Mutating a nanobody against a Leucobacter DUF3892 protein

The surface this nanobody covers on its target, a DUF3892 domain-containing protein from Leucobacter, is built from several strands, a loop and one face of a helix. It mixes tryptophans, methionines and smaller nonpolar side chains with an aspartate and a serine.

The target sequence is: MMSIEITHVRYGSTPKSEQTISQVQWRDTASNASGEMGKHALIVWLESQKGAAFVGDGAARSSVDVVQASPKYVRARGSAAGAATLTELPEF

The starting nanobody is: QVQLVESGGGLVQPRGSLRLSCAASGFDIEFAAISWYRQAPGKEREMVSTIFIFLSGTNYSDSVKGRFTISRDNAKNTVYLHMNSLKPEDTAVYYCNARLRDGNPWGQGTQVTVSS

A model of the two together, with the target as the first chain:
Amino acid sequence: MMSIEITHVRYGSTPKSEQTISQVQWRDTASNASGEMGKHALIVWLESQKGAAFVGDGAARSSVDVVQASPKYVRARGSAAGAATLTELPEF
Amino acid sequence: QVQLVESGGGLVQPRGSLRLSCAASGFDIEFAAISWYRQAPGKEREMVSTIFIFLSGTNYSDSVKGRFTISRDNAKNTVYLHMNSLKPEDTAVYYCNARLRDGNPWGQGTQVTVSS
């Protein structure tokens, strides 16, 4: 399965929250390729293509999934205490 | 059956140009990562460039930045490597590789020779 790391977020409105993330930056450690995408493209990646995304590393690593709200948004989900979140990421 | 076929290699003079093609069949490149690798005699295979088509990301090794460009034509299910300002050290067999949900196919390779 192809998986990408989310490294930075941009918010499109206030307050800054998972729901207001509008864009992300991503990286692929296998090739060092990187890029940016909007929230809708990330949702397509996660839902339609069986692609995966994550944030954090090691025990803190969280998978990124789609929250089925109106409108949809993305959320990091990890099981460990201190699991990484999207809103902790640096902005760009 | 998934398959990658490279073409476009050949003999070229220094500072010359070539365009390599990587034609894919059996899968849609839109949601793949496609990479060019190269291997010179007696050396390990090294990554040259990668493209993520849907995600719109690229990368180049330091040795080719500014000289090589990776691109795609989704209608032809094909990725290209545009090689400019070629040097003798670019001489190698060039392979394309895909990362897919269910596999990691390689092409057979195409020889590029840059001679003085």

All structures and outcomes here are computed, with effects on binding predicted from modelled interfaces rather than measured. Numbering runs sequentially along each chain and follows no antibody scheme.

At the start, the binder's CDR2 loop makes most of the contact. Its Phe52, Phe54 and Leu55 cover nonpolar parts of the target, while its Thr50 and Asn59 meet the stretch around target Ser31. From CDR3, Arg99 forms a salt bridge with target Asp28. Every mutation is in the binder and is made on the best design so far.

Carrying Arg99Asn, the binder is predicted to bind far worse than the starting design. Asparagine is short and neutral, so it cannot replace arginine's salt bridge to target Asp28. The variant has no reliable modelled pose, which suggests that this charge pair helps position the binder.

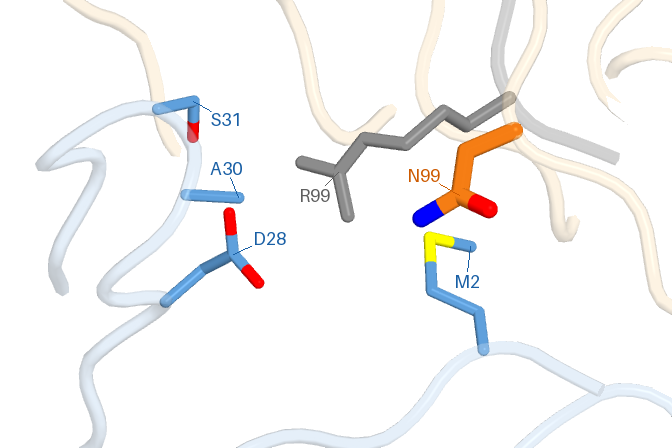
Arg99Asn near target Met2, Asp28, Ala30 and Ser31, with the old side chain gray, the new one orange and the target's residues blue. The close-ups each come from a single predicted structure, whose polar contacts are dashed; the text goes by what most predictions agree on, which may be fewer bonds.

Phe54Met probably leaves the binder holding the target less tightly. The phenylalanine in CDR2 lies against Ala41, Val44 and Trp45 on the target helix, whereas methionine reaches only Trp45. Both are hydrophobic, but a narrow, flexible chain seems a poor substitute for a broad ring.

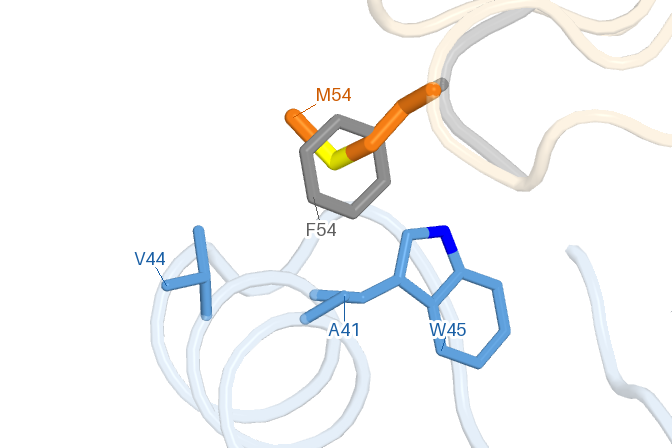
Phe54Met beside target Ala41, Val44 and Trp45.

Set against the best design so far, the Leu55Met variant is expected to bind more weakly. Leucine sits among target Ile4, Trp26, Met37 and Trp45. Methionine keeps the other partners but loses Ile4, and a new contact between binder Arg101 and target Lys50 does not compensate. The unbranched chain may fill this hollow less completely.

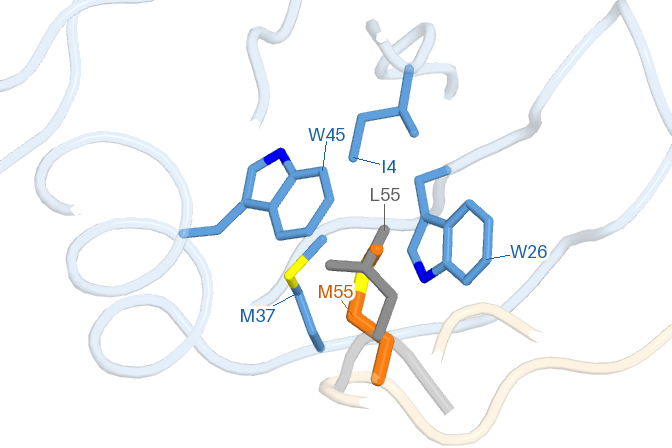
Leu55Met among target Ile4, Trp26, Met37 and Trp45.

When Phe52Ile + Phe54Leu is applied, binding should weaken. Isoleucine retains Phe52's partners, target Met2, Trp26, Asp28 and Ala33, but leucine at 54 gives up Ala41 and Val44 and keeps only Trp45. Elsewhere, binder Ala33 gains contact with target Met2, and Arg99 with target Ala30. The retreat from the helix echoes Phe54Met, though either mutation could contribute to the decline.

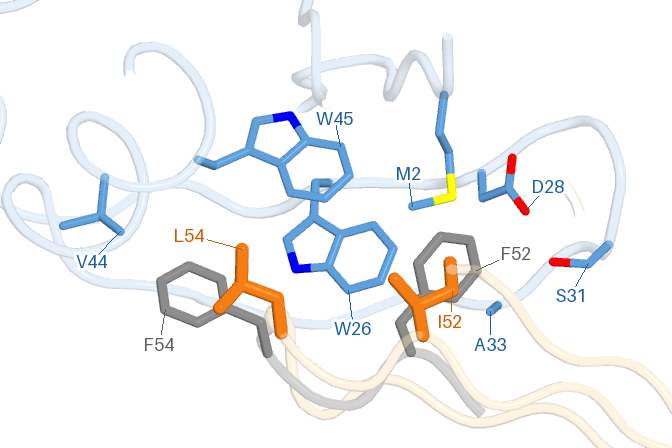
Phe52Ile + Phe54Leu with target Met2, Trp26, Asp28, Val44 and Trp45.

With Phe54Asp, predicted binding is far worse, and the complex cannot be modelled with confidence. A small, charged side chain replaces the ring that covered target Ala41, Val44 and Trp45. Burying a carboxylate there would likely strip away its water without supplying a charged partner.

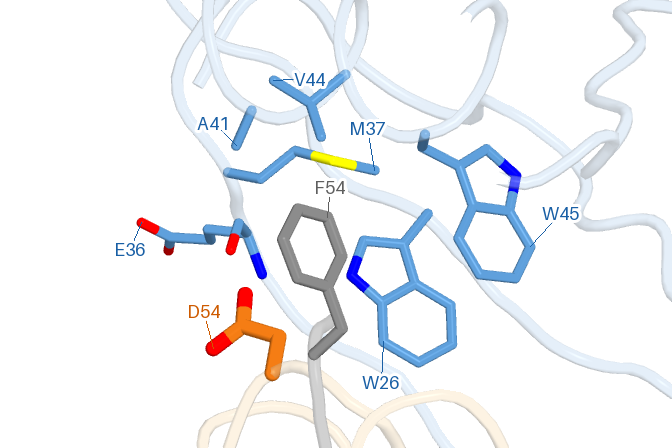
Phe54Asp, laid onto the earlier design's pose, near target Met37, Ala41, Val44 and Trp45.

Thr58Glu probably leaves the binder holding the target about as tightly as before. This CDR2 threonine only grazes target Ala33 and Ser34, and glutamate just brushes Ala33. A position on the rim can plausibly accept a charge because water remains within reach. The mutation is not kept.

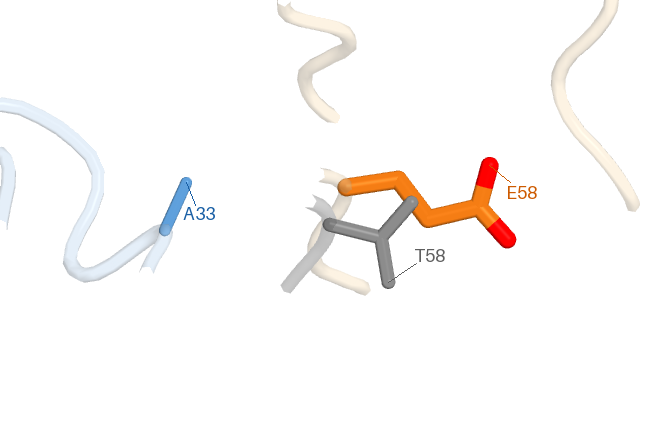
Thr58Glu beside target Ala33.

Next to the best design so far, the Phe54Ser variant is predicted to bind far more weakly, and its placement is uncertain. Serine has no charge, but it is too small and polar to cover target Ala41, Val44 and Trp45. Aspartate's charge was therefore probably not the whole problem, since both mutations remove a large nonpolar surface.

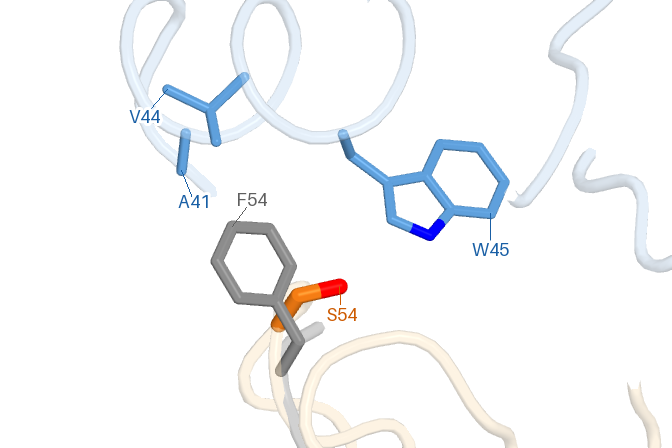
Phe54Ser facing target Ala41, Val44 and Trp45.

When Ser56Glu is applied, binding should strengthen. The serine in CDR2 makes only glancing contact with target Trp26, and the glutamate has no consistent partner on the target, so the contacts do not explain the gain. This variant becomes the best design so far, and Glu56 is carried forward.

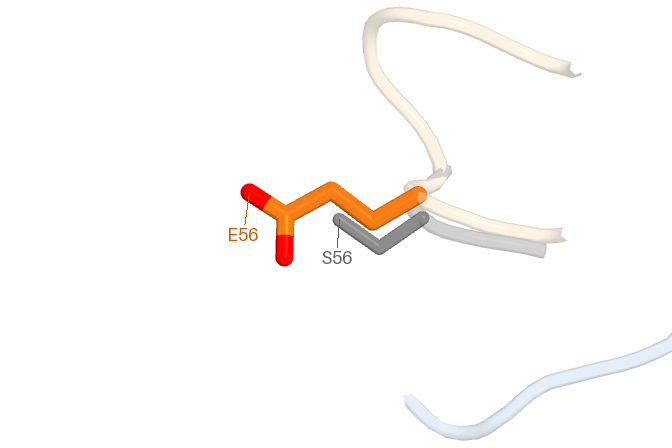
Ser56Glu, with no target residue close enough to be drawn.

Carrying Thr50Ser + Arg99Ser, the binder is predicted to bind far worse, with no dependable pose. Position 50 loses a methyl group from the side chain that rests on target Ser31, and position 99 loses the charge that pairs with target Asp28. Given Arg99Asn, the missing salt bridge could be enough, and the effect of Thr50Ser remains unknown.

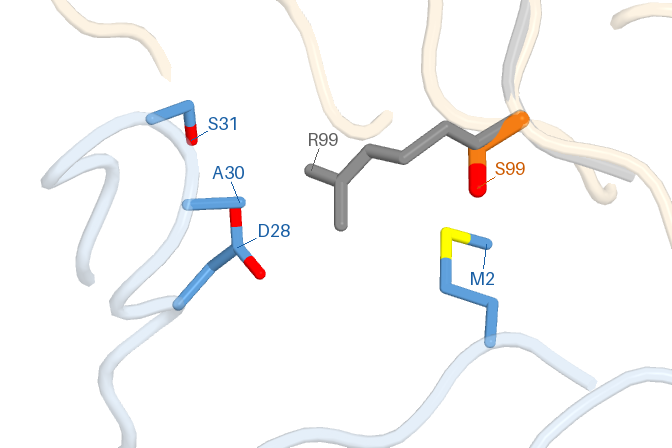
Arg99Ser, laid onto the earlier design's pose, near target Met2, Asp28, Ala30 and Ser31.

Phe52Glu + Arg99Lys probably leaves the binder holding the target far less tightly, and no convincing arrangement emerges. Glutamate brings a negative charge to where the ring met target Met2, Trp26 and the likewise negative Asp28. Lysine stays positive but lacks arginine's flat guanidinium group, which can bond to both oxygens of a carboxylate. Either mutation could be responsible.

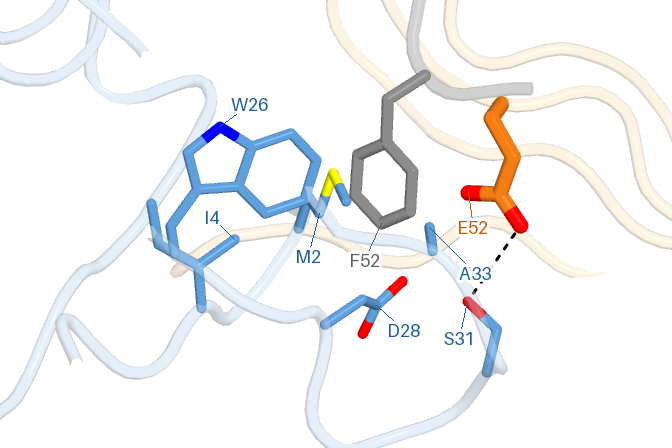
Phe52Glu near target Met2, Trp26, Asp28 and Ala33.

Compared with the best design so far, the Arg99Leu variant is expected to bind far more weakly and has no trustworthy pose. Leucine can mimic part of arginine's hydrocarbon stem but offers nothing to the charge of target Asp28. Nonpolar bulk appears to serve no better here than a small polar side chain.

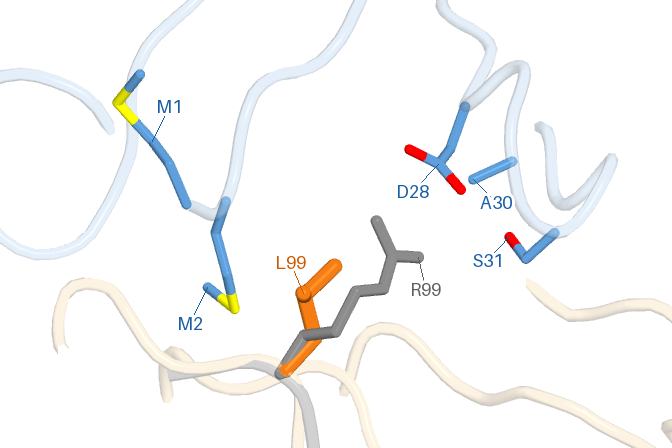
Arg99Leu near target Met2, Asp28, Ala30 and Ser31.

When Leu55Phe is applied, binding should weaken sharply. Leucine fitted among target Ile4, Trp26, Met37 and Trp45, but with phenylalanine the model cannot place the binder reliably. The chemistry suits these neighbours, so space may be the difficulty, with a new ring joining the binder's Phe52 and Phe54.

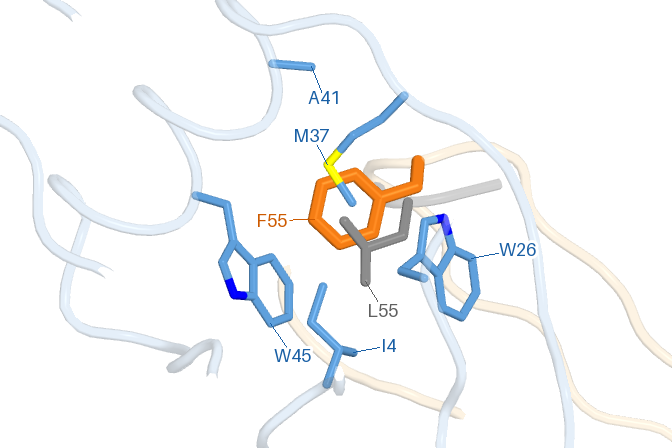
Leu55Phe among target Ile4, Trp26, Met37 and Trp45.

With Phe52Ser + Thr58Leu, predicted binding is far worse and the pose is unresolved. Serine removes the ring that covered target Met2 and Trp26, while leucine adds nonpolar bulk at the rim near target Ala33. Position 58 has already tolerated glutamate, making the loss at 52 the likelier cause, although the pair does not prove it.

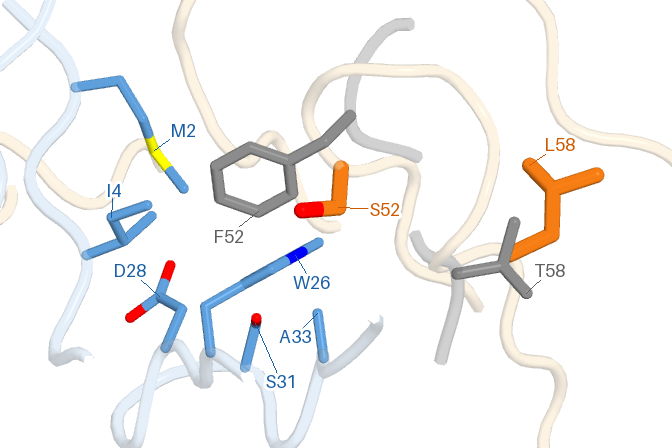
Phe52Ser + Thr58Leu near target Met2, Trp26, Asp28 and Ala33.

Phe52Leu + Leu55Phe probably leaves the binder holding the target far more tightly. Leu52 keeps target Met2, Trp26 and Asp28 while releasing Ala33, and Phe55 meets target Ile4, Trp26, Met37 and Trp45, as leucine did. Around them, Phe54 gains target Met37, Arg99 gains target Ala30, and binder Leu100 forms a backbone-to-backbone hydrogen bond with target Met2. The binder's Phe31 loses contact with target Val44.

Leu55Phe alone fared very poorly on the same background, so its effect depends on position 52. Both side chains touch target Trp26, and shrinking one may make room to enlarge the other. Phe52Leu is not tested alone, so the gain belongs to the pair. Both are carried forward in the new best design so far.

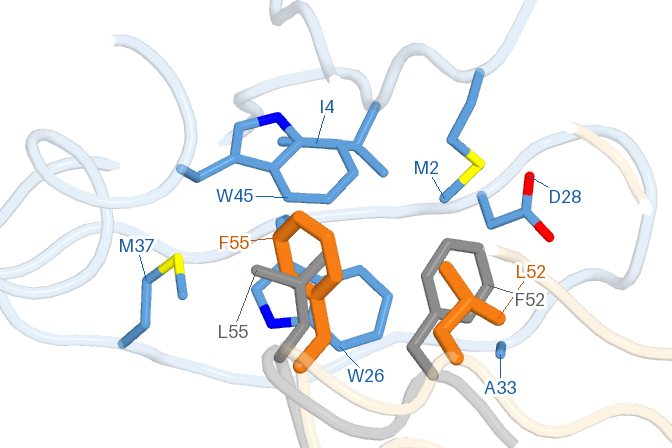
Phe52Leu + Leu55Phe with target Met2, Ile4, Trp26, Asp28, Met37 and Trp45.

Against that design, the Leu52Ile variant is predicted to bind far more weakly. Isoleucine touches the same target residues, Met2, Trp26 and Asp28, but binder Phe54 loses target Met37. That alone hardly explains so large a drop. Isoleucine branches closer to the backbone than leucine, which may disturb how the loop's side chains fit together.

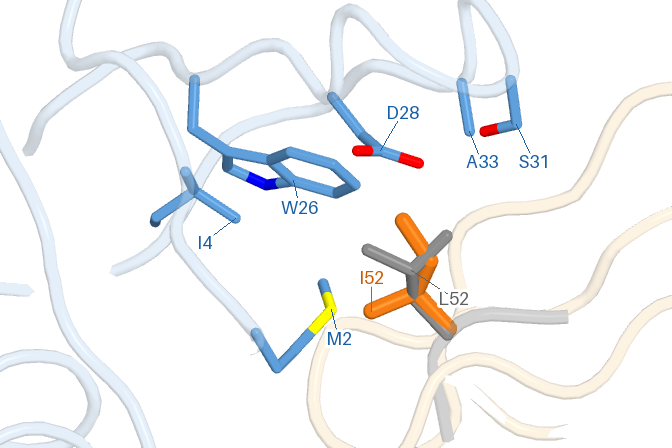
Leu52Ile beside target Met2, Trp26 and Asp28.

When Ala32Val is applied, binding should strengthen. This CDR1 alanine has no stable contact with the target, and valine only skims target Met2, but the surroundings shift. The backbone of binder Phe31 gains a hydrogen bond to target Trp45, and Phe55 reaches target Met2. The backbone bond from binder Leu100 moves from target Met2 to Met1, while Arg101 leaves target Lys50. The benefit seems indirect, perhaps from the added bulk reseating CDR1. Val32 is kept in the new best design so far.

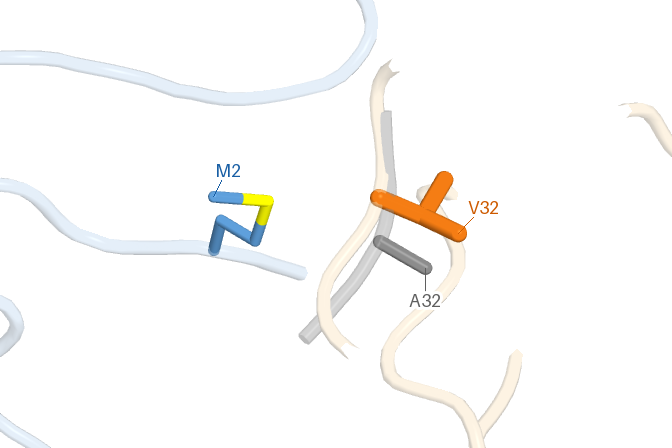
Ala32Val beside target Met2.

Carrying Ala33Val + Arg99Lys, the binder is predicted to bind far worse and finds no clear docking position. Binder Ala33, in CDR1, already rests against target Met2, so valine may crowd it. Lysine replaces the arginine that bridges to target Asp28 and lies along Ala30. Both lysine variants fare badly, but each carries another mutation, so lysine's own cost is unresolved.

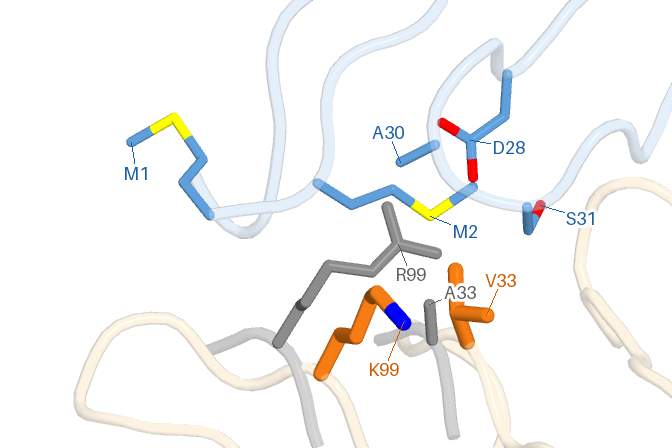
Ala33Val + Arg99Lys near target Met1, Met2, Asp28 and Ala30.

Ala33Pro + Gly57Pro probably leaves the binder holding the target far less tightly, with its orientation in doubt. Binder Ala33 contacts target Met2, and Gly57 in CDR2 lightly touches target Trp26. Proline restricts the backbone and removes its amide hydrogen, so either mutation might distort its loop.

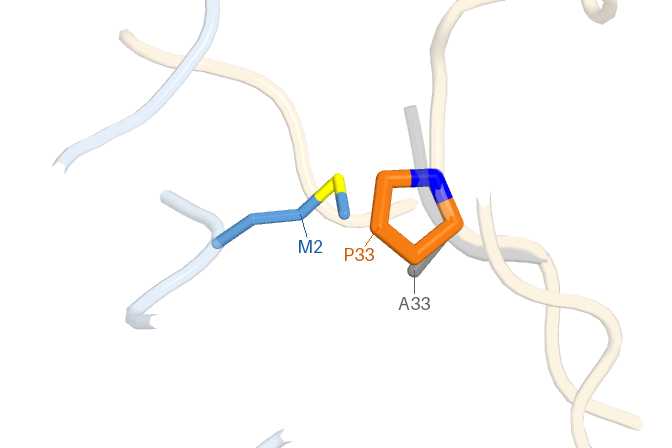
Ala33Pro, laid onto the earlier design's pose, beside target Met2.

Relative to the best design so far, the Phe54Val variant is expected to bind far more weakly, and no credible pose is found. The ring by now spans target Met37, Ala41, Val44 and Trp45. Valine is nonpolar but presumably too short to cover them, consistent with the poor showing of every other replacement here.

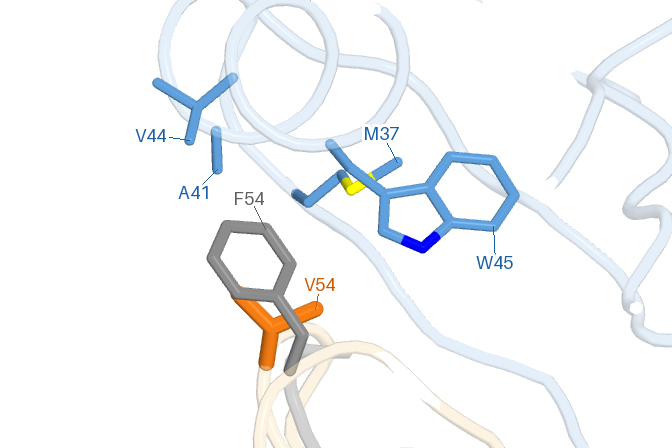
Phe54Val facing target Met37, Ala41, Val44 and Trp45.

The best design overall carries Ala32Val + Phe52Leu + Leu55Phe + Ser56Glu. It has a confidently modelled interface and is predicted to bind far better than the starting nanobody.

Its sequence is: QVQLVESGGGLVQPRGSLRLSCAASGFDIEFVAISWYRQAPGKEREMVSTILIFFEGTNYSDSVKGRFTISRDNAKNTVYLHMNSLKPEDTAVYYCNARLRDGNPWGQGTQVTVSS

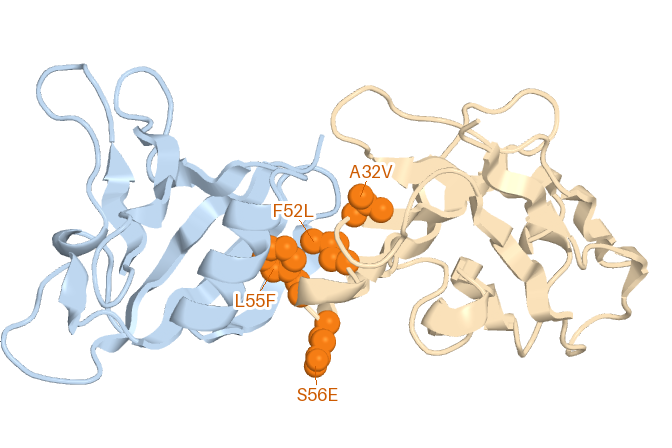
The final complex, with the target pale blue, the binder pale orange and the side chains that differ from the start shown as orange spheres.

For this target, the predictions favor a closely fitted hydrophobic CDR2 beside a salt bridge. Binder position 54 wants phenylalanine across target Met37, Ala41, Val44 and Trp45, and position 99 wants arginine against target Asp28. Positions 52 and 55 are best chosen together, with leucine at 52 over target Met2 and Trp26, and phenylalanine at 55 reaching Ile4, Met37 and Trp45. Backbone hydrogen bonds from binder Phe31 to target Trp45 and from binder Leu100 to target Met1 add to this core. At its edges, the binder does better with valine at 32 and, for unclear reasons, glutamate at 56, while 58 tolerates glutamate.

The predictions argue against smaller or polar side chains at 54, neutral ones at 99, phenylalanine at both 52 and 55, and isoleucine at 52 alongside Phe55. With less certainty, because these mutations appear only in pairs, they also discourage polar residues at 52, lysine at 99, valine or proline at binder position 33, and proline at 57.